# Nanobody mutants against a putative methyltransferase from Sandaracinus amylolyticus

Target sequence: MAKPRARDPEETPPFERVQALVKRIPRGRVATYGQLSRMIDGRLTPVGVGWAIRAASDAIPWQRVVGAKGRISTEREHPGLQREMLESEGVRFDDEGRVDLERHGWEPSVR

Starting nanobody, numbered sequentially along the chain: QVQLVESGGGLVQPGRSLRLSCAASGYNLSSKAVAWYRQAPGKQRELVASILSSGTTNYADSVKGRFTISRDNGKNTVYLQMNSLKPEDTAVYYCNVGISLYWGQGTQVTVSS

Modelled complex:
């Protein structure tokens, strides 16, 4: 006999939601961790978004996700790589090593 | 789960060459961003060369013209050809795929007269 349940949520797990959003970021565009957090209604913090991306990093365009104000966040463990990948996509960096979000920020057509 | 194995290091005199290999088993490197890094004692890890999924290559300024990164998809291997080696190239060399937190043991390159 199956026990009754109060409610069965049918929501996609937050990690999978973030990973699906990252796959939608076009070449030459970037999103911030905070932007992705807001797009899933805060179900993950920006730090949690970072863990979701790392969990699928070999399958998604992780290089297109940057920190606040365009800061590259992977430099400690993987110096230079994210910038090089983004530059190959036509993304510009300022003298402080930040992505120009006005030029390259992702504006998804559906929210 | 991904096993990357670095090999090809050694002790060489300045001006000589070495070819490093980065091999994977159970994981296809052909469409991945792969990079070589190096770390000398007491220094931070630095990017040496990268080969992107597009085939685009890039090099640190200190190695441009001397090192060449390449990919052999038939052998599922990425190489770093290091020519005109200098004592400042002495380091442990690591390869890494994407932003994997799994780092191999690396391969030691020592350039000494």
């Amino acid at each position: 006999m199956a026990k009754p349940r109060a409610r069965d949520p049918e929501e996609t797990p937050p990690f999978e939601r973030v990973q699906a959003l990252v796959k939608r970021i076009p070449r030459g565009r970037v999103a911030t961790y905070g932007q992705l957090s807001r797009m899933i209604d805060g179900r993950l913090t920006p730090v949690g978004v970072g863990w979701a991306i790392r969990a699928a990093s070999d399958a998604i365009p992780w290089q297109r996700v940057v920190g606040a104000k365009g800061r590259i966040s992977t430099e400690r463990e993987h110096p230079g790589l994210q910038r090089e990948m983004l530059e190959s996509e036509g993304v510009r960096f300022d003298d402080e090593g930040r992505v120009d979000l006005e030029r390259h920020g992702w504006e998804p057509s559906v929210r | 789960q991904v096993q990357l194995v670095e090999s090809g290091g050694g002790l060489v005199q300045p001006g000589r060459s070495l070819r490093l290999s980065c091999a994977a088993s159970g994981y296809n490197l052909s469409s991945k961003a792969v990079a070589w890094y190096r770390q000398a004692p007491g220094k931070q890890r630095e990017l040496v060369a990268s080969i992107l999924s597009s085939g685009t290559t890039n090099y640190a300024d200190s190695v441009k013209g001397r090192f060449t990164i390449s990919r052999d998809n038939g052998k599922n291997t990425v190489y770093l050809q290091m020519n005109s080696l200098k004592p400042e190239d002495t380091a442990v060399y690591y390869c890494n795929v994407g932003i994997s937190l799994y780092w191999g043991q690396g391969t030691q390159v020592t350039v000494s007269s």

All structures and effects on binding described here are computational predictions, and none was measured.

## Ser50 to Val and Ser100 to Ala

Replacing Ser50 in CDR2 with Val and Ser100 in CDR3 with Ala sharply reduced predicted binding. Ser50 had hydrogen-bonded to target Glu84, a bond that valine's side chain cannot make, while Ser100 had used its backbone to bond to target His78. The mutant could not be placed reliably on the target, so the cause remained unclear. The starting design stayed the incumbent, the best so far.

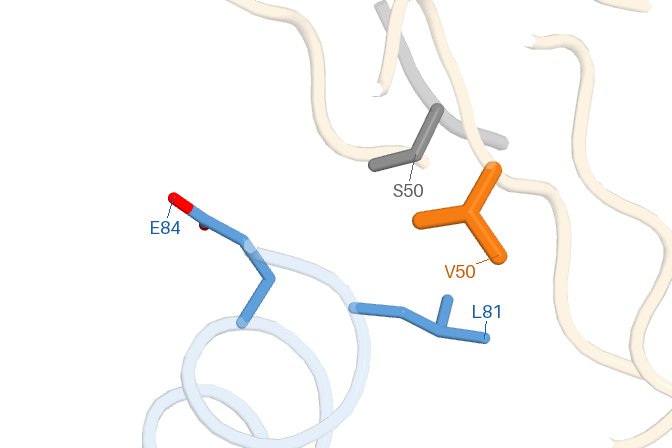
Ser50 to Val beside target Leu81 and Glu84, with the old side chain gray, the new one orange and target residues blue. Here and below, any dashes link polar atoms that lie close in one sampled model; only those that persist from model to model count as bonds in the text.

## Asn58 to Leu and Ile99 to Leu

With Asn58 to Leu in CDR2 and Ile99 to Leu in CDR3, predicted affinity increased. Asn58 had rested against target Glu84, whereas the leucine lay against Met85, a natural hydrophobic partner.

Leu99 kept isoleucine's backbone hydrogen bond to target Arg54 and its packing with Ser57, Trp62, Thr74 and His78, adding a backbone bond to Ser57 and packing with Arg54. Binder Ala33 also gained a backbone-to-backbone bond with target Asp58, which binder Val97 now touched. Either replacement could have supplied the benefit, and both were carried forward.

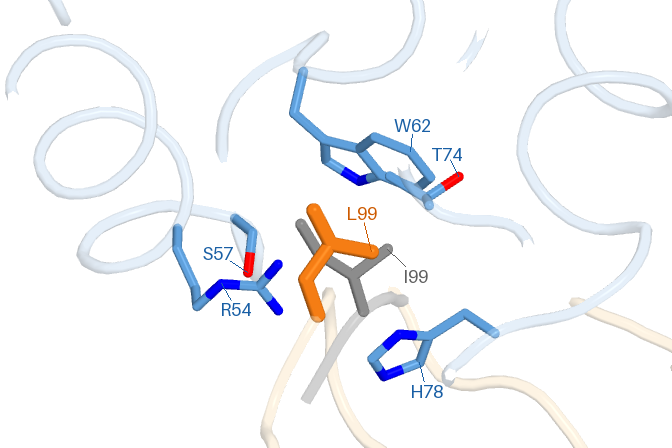
Ile99 to Leu among target Arg54, Ser57, Trp62, Thr74 and His78.

## Lys32 to Arg, Ser100 to Tyr and Leu101 to Val

The mutant combining Lys32 to Arg in CDR1 with Ser100 to Tyr and Leu101 to Val in CDR3 ranked far worse than the incumbent. Arg32 added a salt bridge to target Asp58, which lysine had only leaned on, and Tyr100 kept the backbone bond to target His78. The shorter Val101, however, lost leucine's packing with target Arg54 and Glu77. That loss, or tyrosine's bulk, may have outweighed the new charge pair.

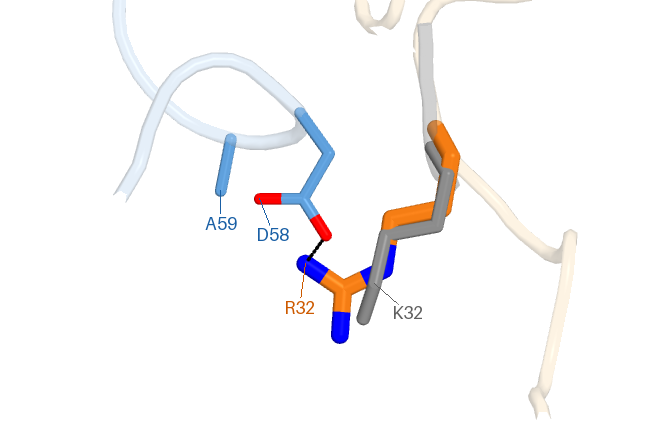
Lys32 to Arg near target Asp58 and Ala59.

## Ser50 to Trp

Ser50 to Trp, alone in CDR2, was predicted to diminish binding. In the incumbent, the serine only grazed target Leu81, while tryptophan covered Leu81, Glu84 and Met85. But binder Leu58 shifted from target Met85 to Ser88, and framework Arg45 lost its hydrogen bond to the backbone of target Glu77. The large ring probably made its contacts by displacing others.

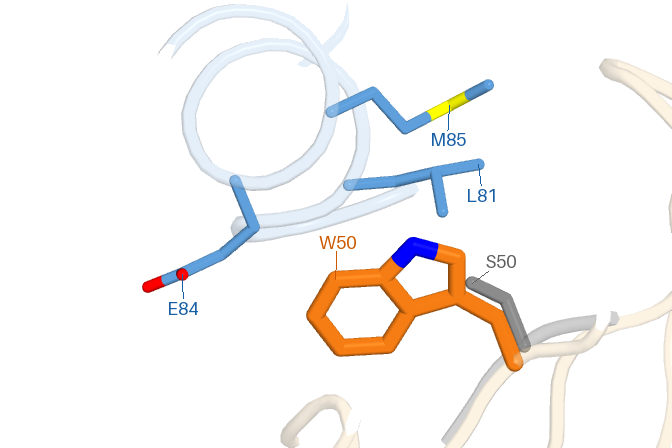
Ser50 to Trp against target Leu81, Glu84 and Met85.

## Tyr27 to His, Tyr59 to Pro and Leu99 to Asp

Together, Tyr27 to His in CDR1, Tyr59 to Pro in CDR2 and Leu99 to Asp in CDR3 were predicted to be highly damaging. No dependable binding pose emerged. Tyr27 had hydrogen-bonded to target Asp58, and Tyr59 had just brushed Glu84. Leu99 had nestled against target Trp62 and its neighbours, where burying a charged aspartate would probably be costly, although proline could also have distorted CDR2.

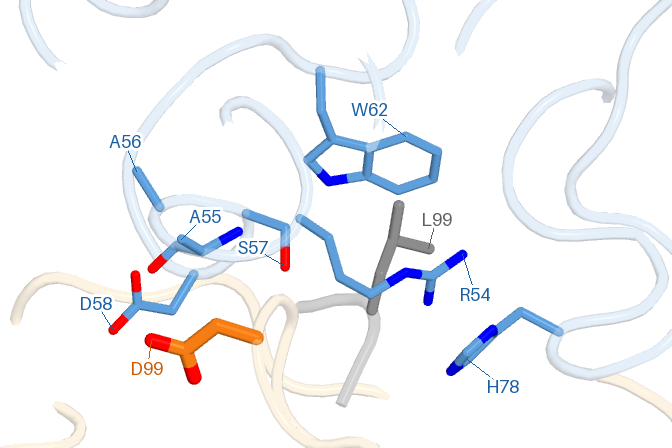
Leu99 to Asp, overlaid on the earlier design's pose, with target Arg54, Ser57, Asp58, Trp62 and His78.

## Ala35 to Leu and Ser100 to Ala

Pairing Ala35 to Leu in CDR1 with Ser100 to Ala in CDR3 caused a large decrease in predicted affinity. Leu35 packed against target Leu81, which alanine had hardly reached, and Ala100 retained the backbone bond to target His78.

The surrounding contacts were reshuffled. Among the changes, binder Tyr37 gained a hydrogen bond to target His78, while binder Ala33 and Arg45 lost theirs to Asp58 and Glu77. Leu35 may have crowded the interface, but Ser100 to Ala had now appeared in two poor mutants and was also suspect.

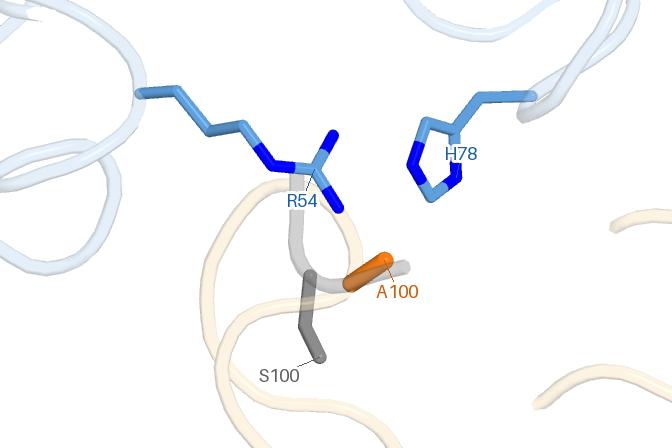
Ser100 to Ala near target Arg54 and His78.

## Ala33 to Val

The single CDR1 replacement Ala33 to Val was predicted to boost binding. Alanine had made a backbone-to-backbone hydrogen bond with target Asp58, and valine instead packed against Leu81 and Met85. Binder Leu58 gained contact with target Glu84 and Ser88, while binder Val97 and Leu99 gave up packing with Asp58 and Arg54, respectively. Covering the hydrophobic patch on the target's helix apparently repaid these losses, and this mutant became the incumbent.

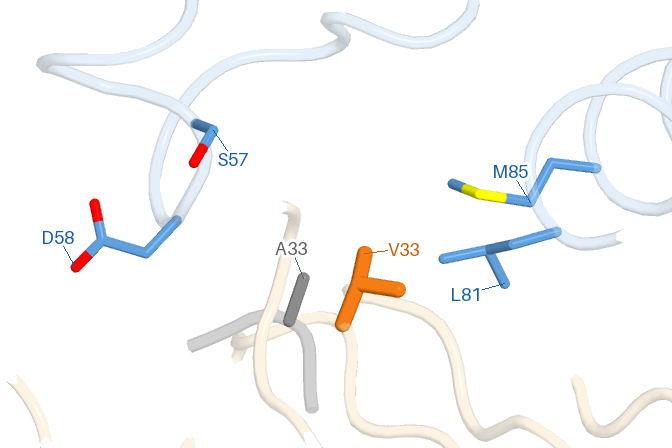
Ala33 to Val with target Ser57, Asp58, Leu81 and Met85.

## Asn28 to Thr, Ser50 to Ile and Gly98 to Ser

Predicted binding improved with Asn28 to Thr in CDR1, Ser50 to Ile in CDR2 and Gly98 to Ser in CDR3. Neither residue at position 28 held a lasting target contact. Ile50 packed against target Leu81 and Glu84, reaching beyond serine with less bulk than tryptophan. Where Gly98 had only skimmed the surface, Ser98 hydrogen-bonded to target Trp62 and the Ser57 backbone and touched Asp58.

In exchange, binder Val33 and Leu47 lost contact with target Leu81, and Leu99 lost its bond to Ser57. Both the new packing and the new polar bonds plausibly helped, but their shares could not be separated. All three replacements were kept.

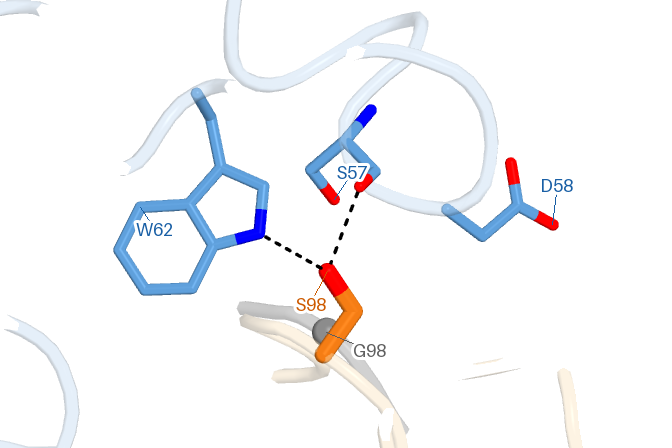
Gly98 to Ser beside target Ser57, Asp58 and Trp62.

## Val33 to Gly

Val33 to Gly in CDR1 ranked worse than the new incumbent. Without a side chain, the position lost its packing with target Met85, and binder Ser98 lost its hydrogen bond to target Trp62. Fresh contacts from binder Leu47 to Leu81 and from Ser98 to Ser57 evidently did not compensate.

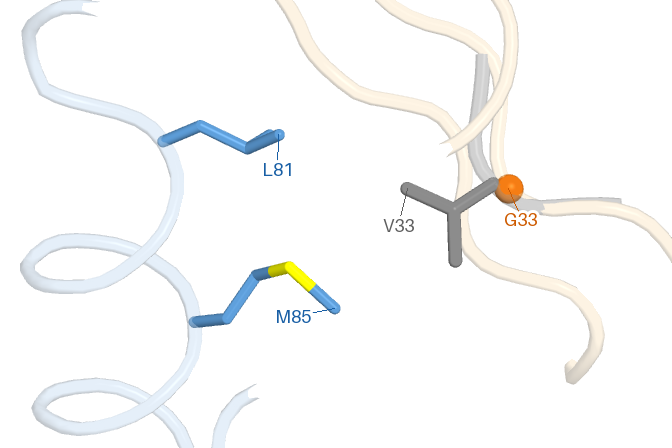
Val33 to Gly near target Leu81 and Met85.

## Val33 to Ala

Changing Val33 to Ala, the starting residue, greatly reduced predicted binding. The contact with target Met85 vanished again, and binder Ser98 lost its bonds to both Trp62 and the Ser57 backbone. This suggested that valine also helped hold CDR3 in position. The extra lost bond might account for alanine faring worse than glycine, though the contacts did not reveal why it broke.

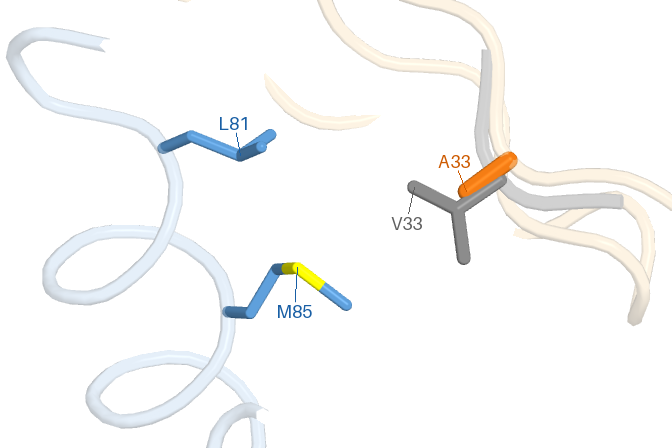
Val33 to Ala near target Leu81 and Met85.

## Lys32 to Asn, Leu52 to Trp and Tyr59 to Ile

Predicted affinity decreased when Lys32 to Asn in CDR1 was combined with Leu52 to Trp and Tyr59 to Ile in CDR2. Asn32 still touched target Asp58 but lacked a complementary charge, and Ile59 lost tyrosine's faint contact with target Glu84. Trp52 kept leucine's packing with target Met85 and extended to Ser88, which binder Leu58 no longer touched. Binder Arg45 gained contact with target Pro79, while Ser98 stopped packing against Asp58. The larger ring may simply have taken over a neighbour's contact.

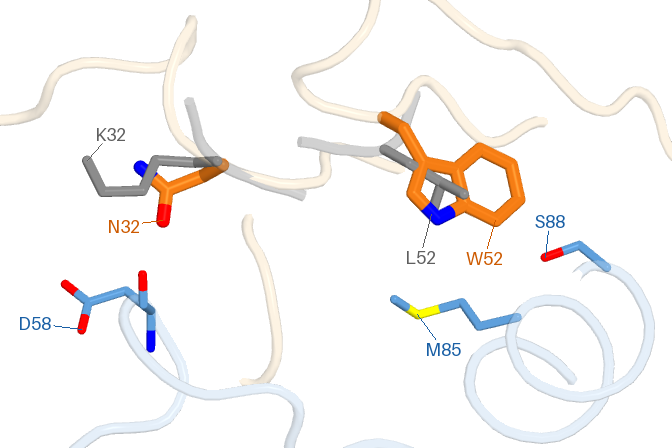
Leu52 to Trp and Lys32 to Asn with target Asp58, Met85 and Ser88.

## Ser98 to Thr and Leu99 to Val

The CDR3 replacements Ser98 to Thr and Leu99 to Val ranked far worse than the incumbent. Thr98 bonded to target Ser57 but merely packed against Trp62. Val99 touched only target Asp58, losing leucine's packing and its backbone bond to Arg54. Binder Asn96 and Trp103 both let go of target His78. Although chemically conservative, the replacements put branching next to the backbone at adjacent positions, which may have reshaped the loop.

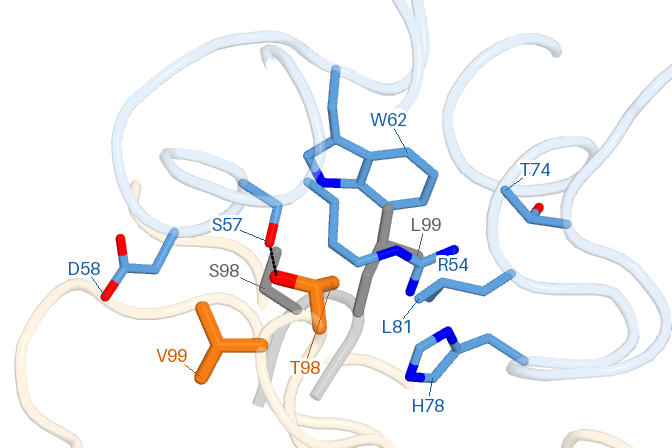
Ser98 to Thr and Leu99 to Val among target Arg54, Ser57, Asp58, Trp62, Thr74 and His78.

## Tyr27 to Phe, Ile50 to Glu and Ser100 to Lys

Tyr27 to Phe in CDR1, Ile50 to Glu in CDR2 and Ser100 to Lys in CDR3 were together predicted to diminish binding severely. The mutant's placement was too uncertain to read contacts from. In the incumbent's arrangement, Phe27 would lack the hydroxyl for bonding to target Asp58, Glu50 would bring a negative charge next to target Leu81 and Glu84, and Lys100 would add bulk near target His78.

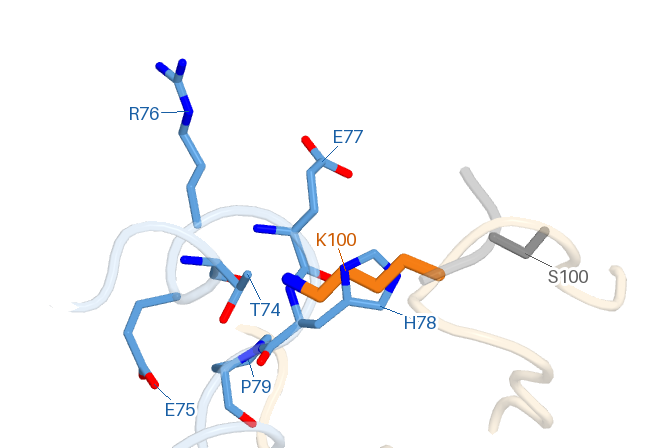
Ser100 to Lys, overlaid on the earlier design's pose, beside target Thr74 through Pro79.

## Leu52 to Val, Leu58 to Phe and Tyr59 to Lys

Predicted binding was reduced by the CDR2 combination of Leu52 to Val, Leu58 to Phe and Tyr59 to Lys. Val52 scarcely reached target Met85, against which leucine had packed. Phe58 kept contact with target Ser88 but lost Glu84, and Lys59 formed no stable interaction with that glutamate despite its opposite charge. Thinner coverage of the helix was a likely cause.

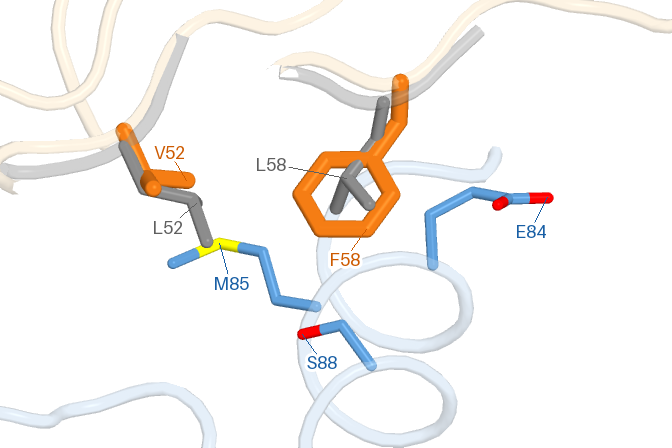
Leu58 to Phe and Leu52 to Val with target Glu84, Met85 and Ser88.

## Ser98 to Pro and Leu99 to Ile

Introducing Ser98 to Pro and Leu99 to Ile in CDR3 was predicted to be very damaging. No trustworthy complex was obtained. Proline lacks the hydroxyl suited to bonding with target Ser57 and Trp62, and it restricts the backbone. Since Ile99 had occupied its site in the starting design, proline was the likelier cause, though it was not tested alone.

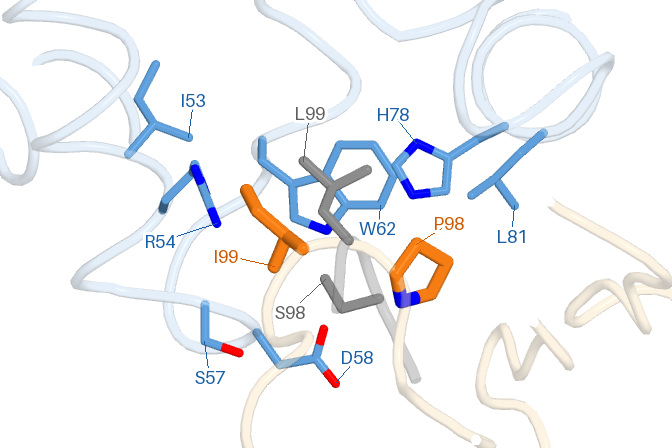
Leu99 to Ile and Ser98 to Pro among target Arg54, Ser57, Asp58, Trp62 and His78.

## Val33 to Trp, Ile50 to Arg and Ser100 to Gln

With Val33 to Trp in CDR1, Ile50 to Arg in CDR2 and Ser100 to Gln in CDR3, predicted affinity fell steeply. Trp33 reached target Trp62 and Leu81 as well as Met85. Arg50 stayed against target Leu81 but traded packing with Glu84 for a bond to the Pro79 backbone. Gln100 touched target Ala55 and lost the backbone bond to His78. Binder Tyr27, Tyr37 and Leu47 lost their contacts with target Asp58, Pro79 and Gly80, respectively, suggesting that the bulkier side chains had shifted the nanobody.

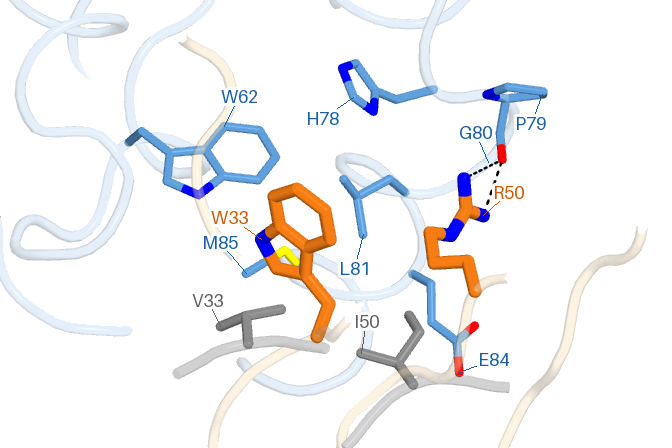
Val33 to Trp and Ile50 to Arg with target Trp62, Pro79, Leu81, Glu84 and Met85.

## The final design

The best design overall carried Asn28 to Thr, Ala33 to Val, Ser50 to Ile, Asn58 to Leu, Gly98 to Ser and Ile99 to Leu. It ranked far better than the start, and its interface was modelled with confidence.

Final sequence: QVQLVESGGGLVQPGRSLRLSCAASGYTLSSKVVAWYRQAPGKQRELVAIILSSGTTLYADSVKGRFTISRDNGKNTVYLQMNSLKPEDTAVYYCNVSLSLYWGQGTQVTVSS

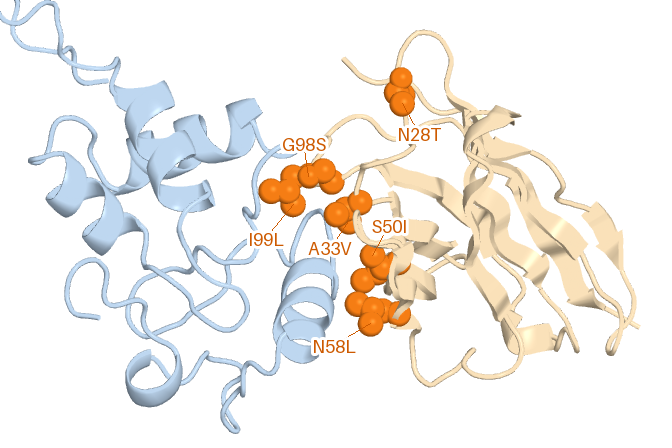
The final complex, with the target pale blue, the binder pale orange and side chains that differ from the start as orange spheres.

## What the predictions favored

Against the target helix bearing Leu81, Glu84, Met85 and Ser88, the predictions favored medium-sized aliphatic side chains: binder Val33, Ile50, Leu52 and Leu58. Val33 had the clearest support, since smaller residues ranked worse in single replacements.

In CDR3, they favored a small polar Ser98 bonding to target Ser57 and Trp62, and a hydrophobic Leu99 packed among Trp62, Thr74 and His78. Target His78 was also held by binder Tyr37, Asn96, Ser100 and Trp103. Binder Leu101 covered target Arg54 and Glu77, while Tyr27 and Lys32 met Asp58.

The changes to avoid were shrinking Val33 and placing tryptophan at position 50. Mutants that added charge at positions 50 or 99, introduced proline, shortened Leu99 or Leu101, or replaced Ser100 also ranked far worse, though always with other replacements present. Throughout, an added contact was no guarantee of better predicted binding, particularly when a bulky side chain disturbed its neighbours.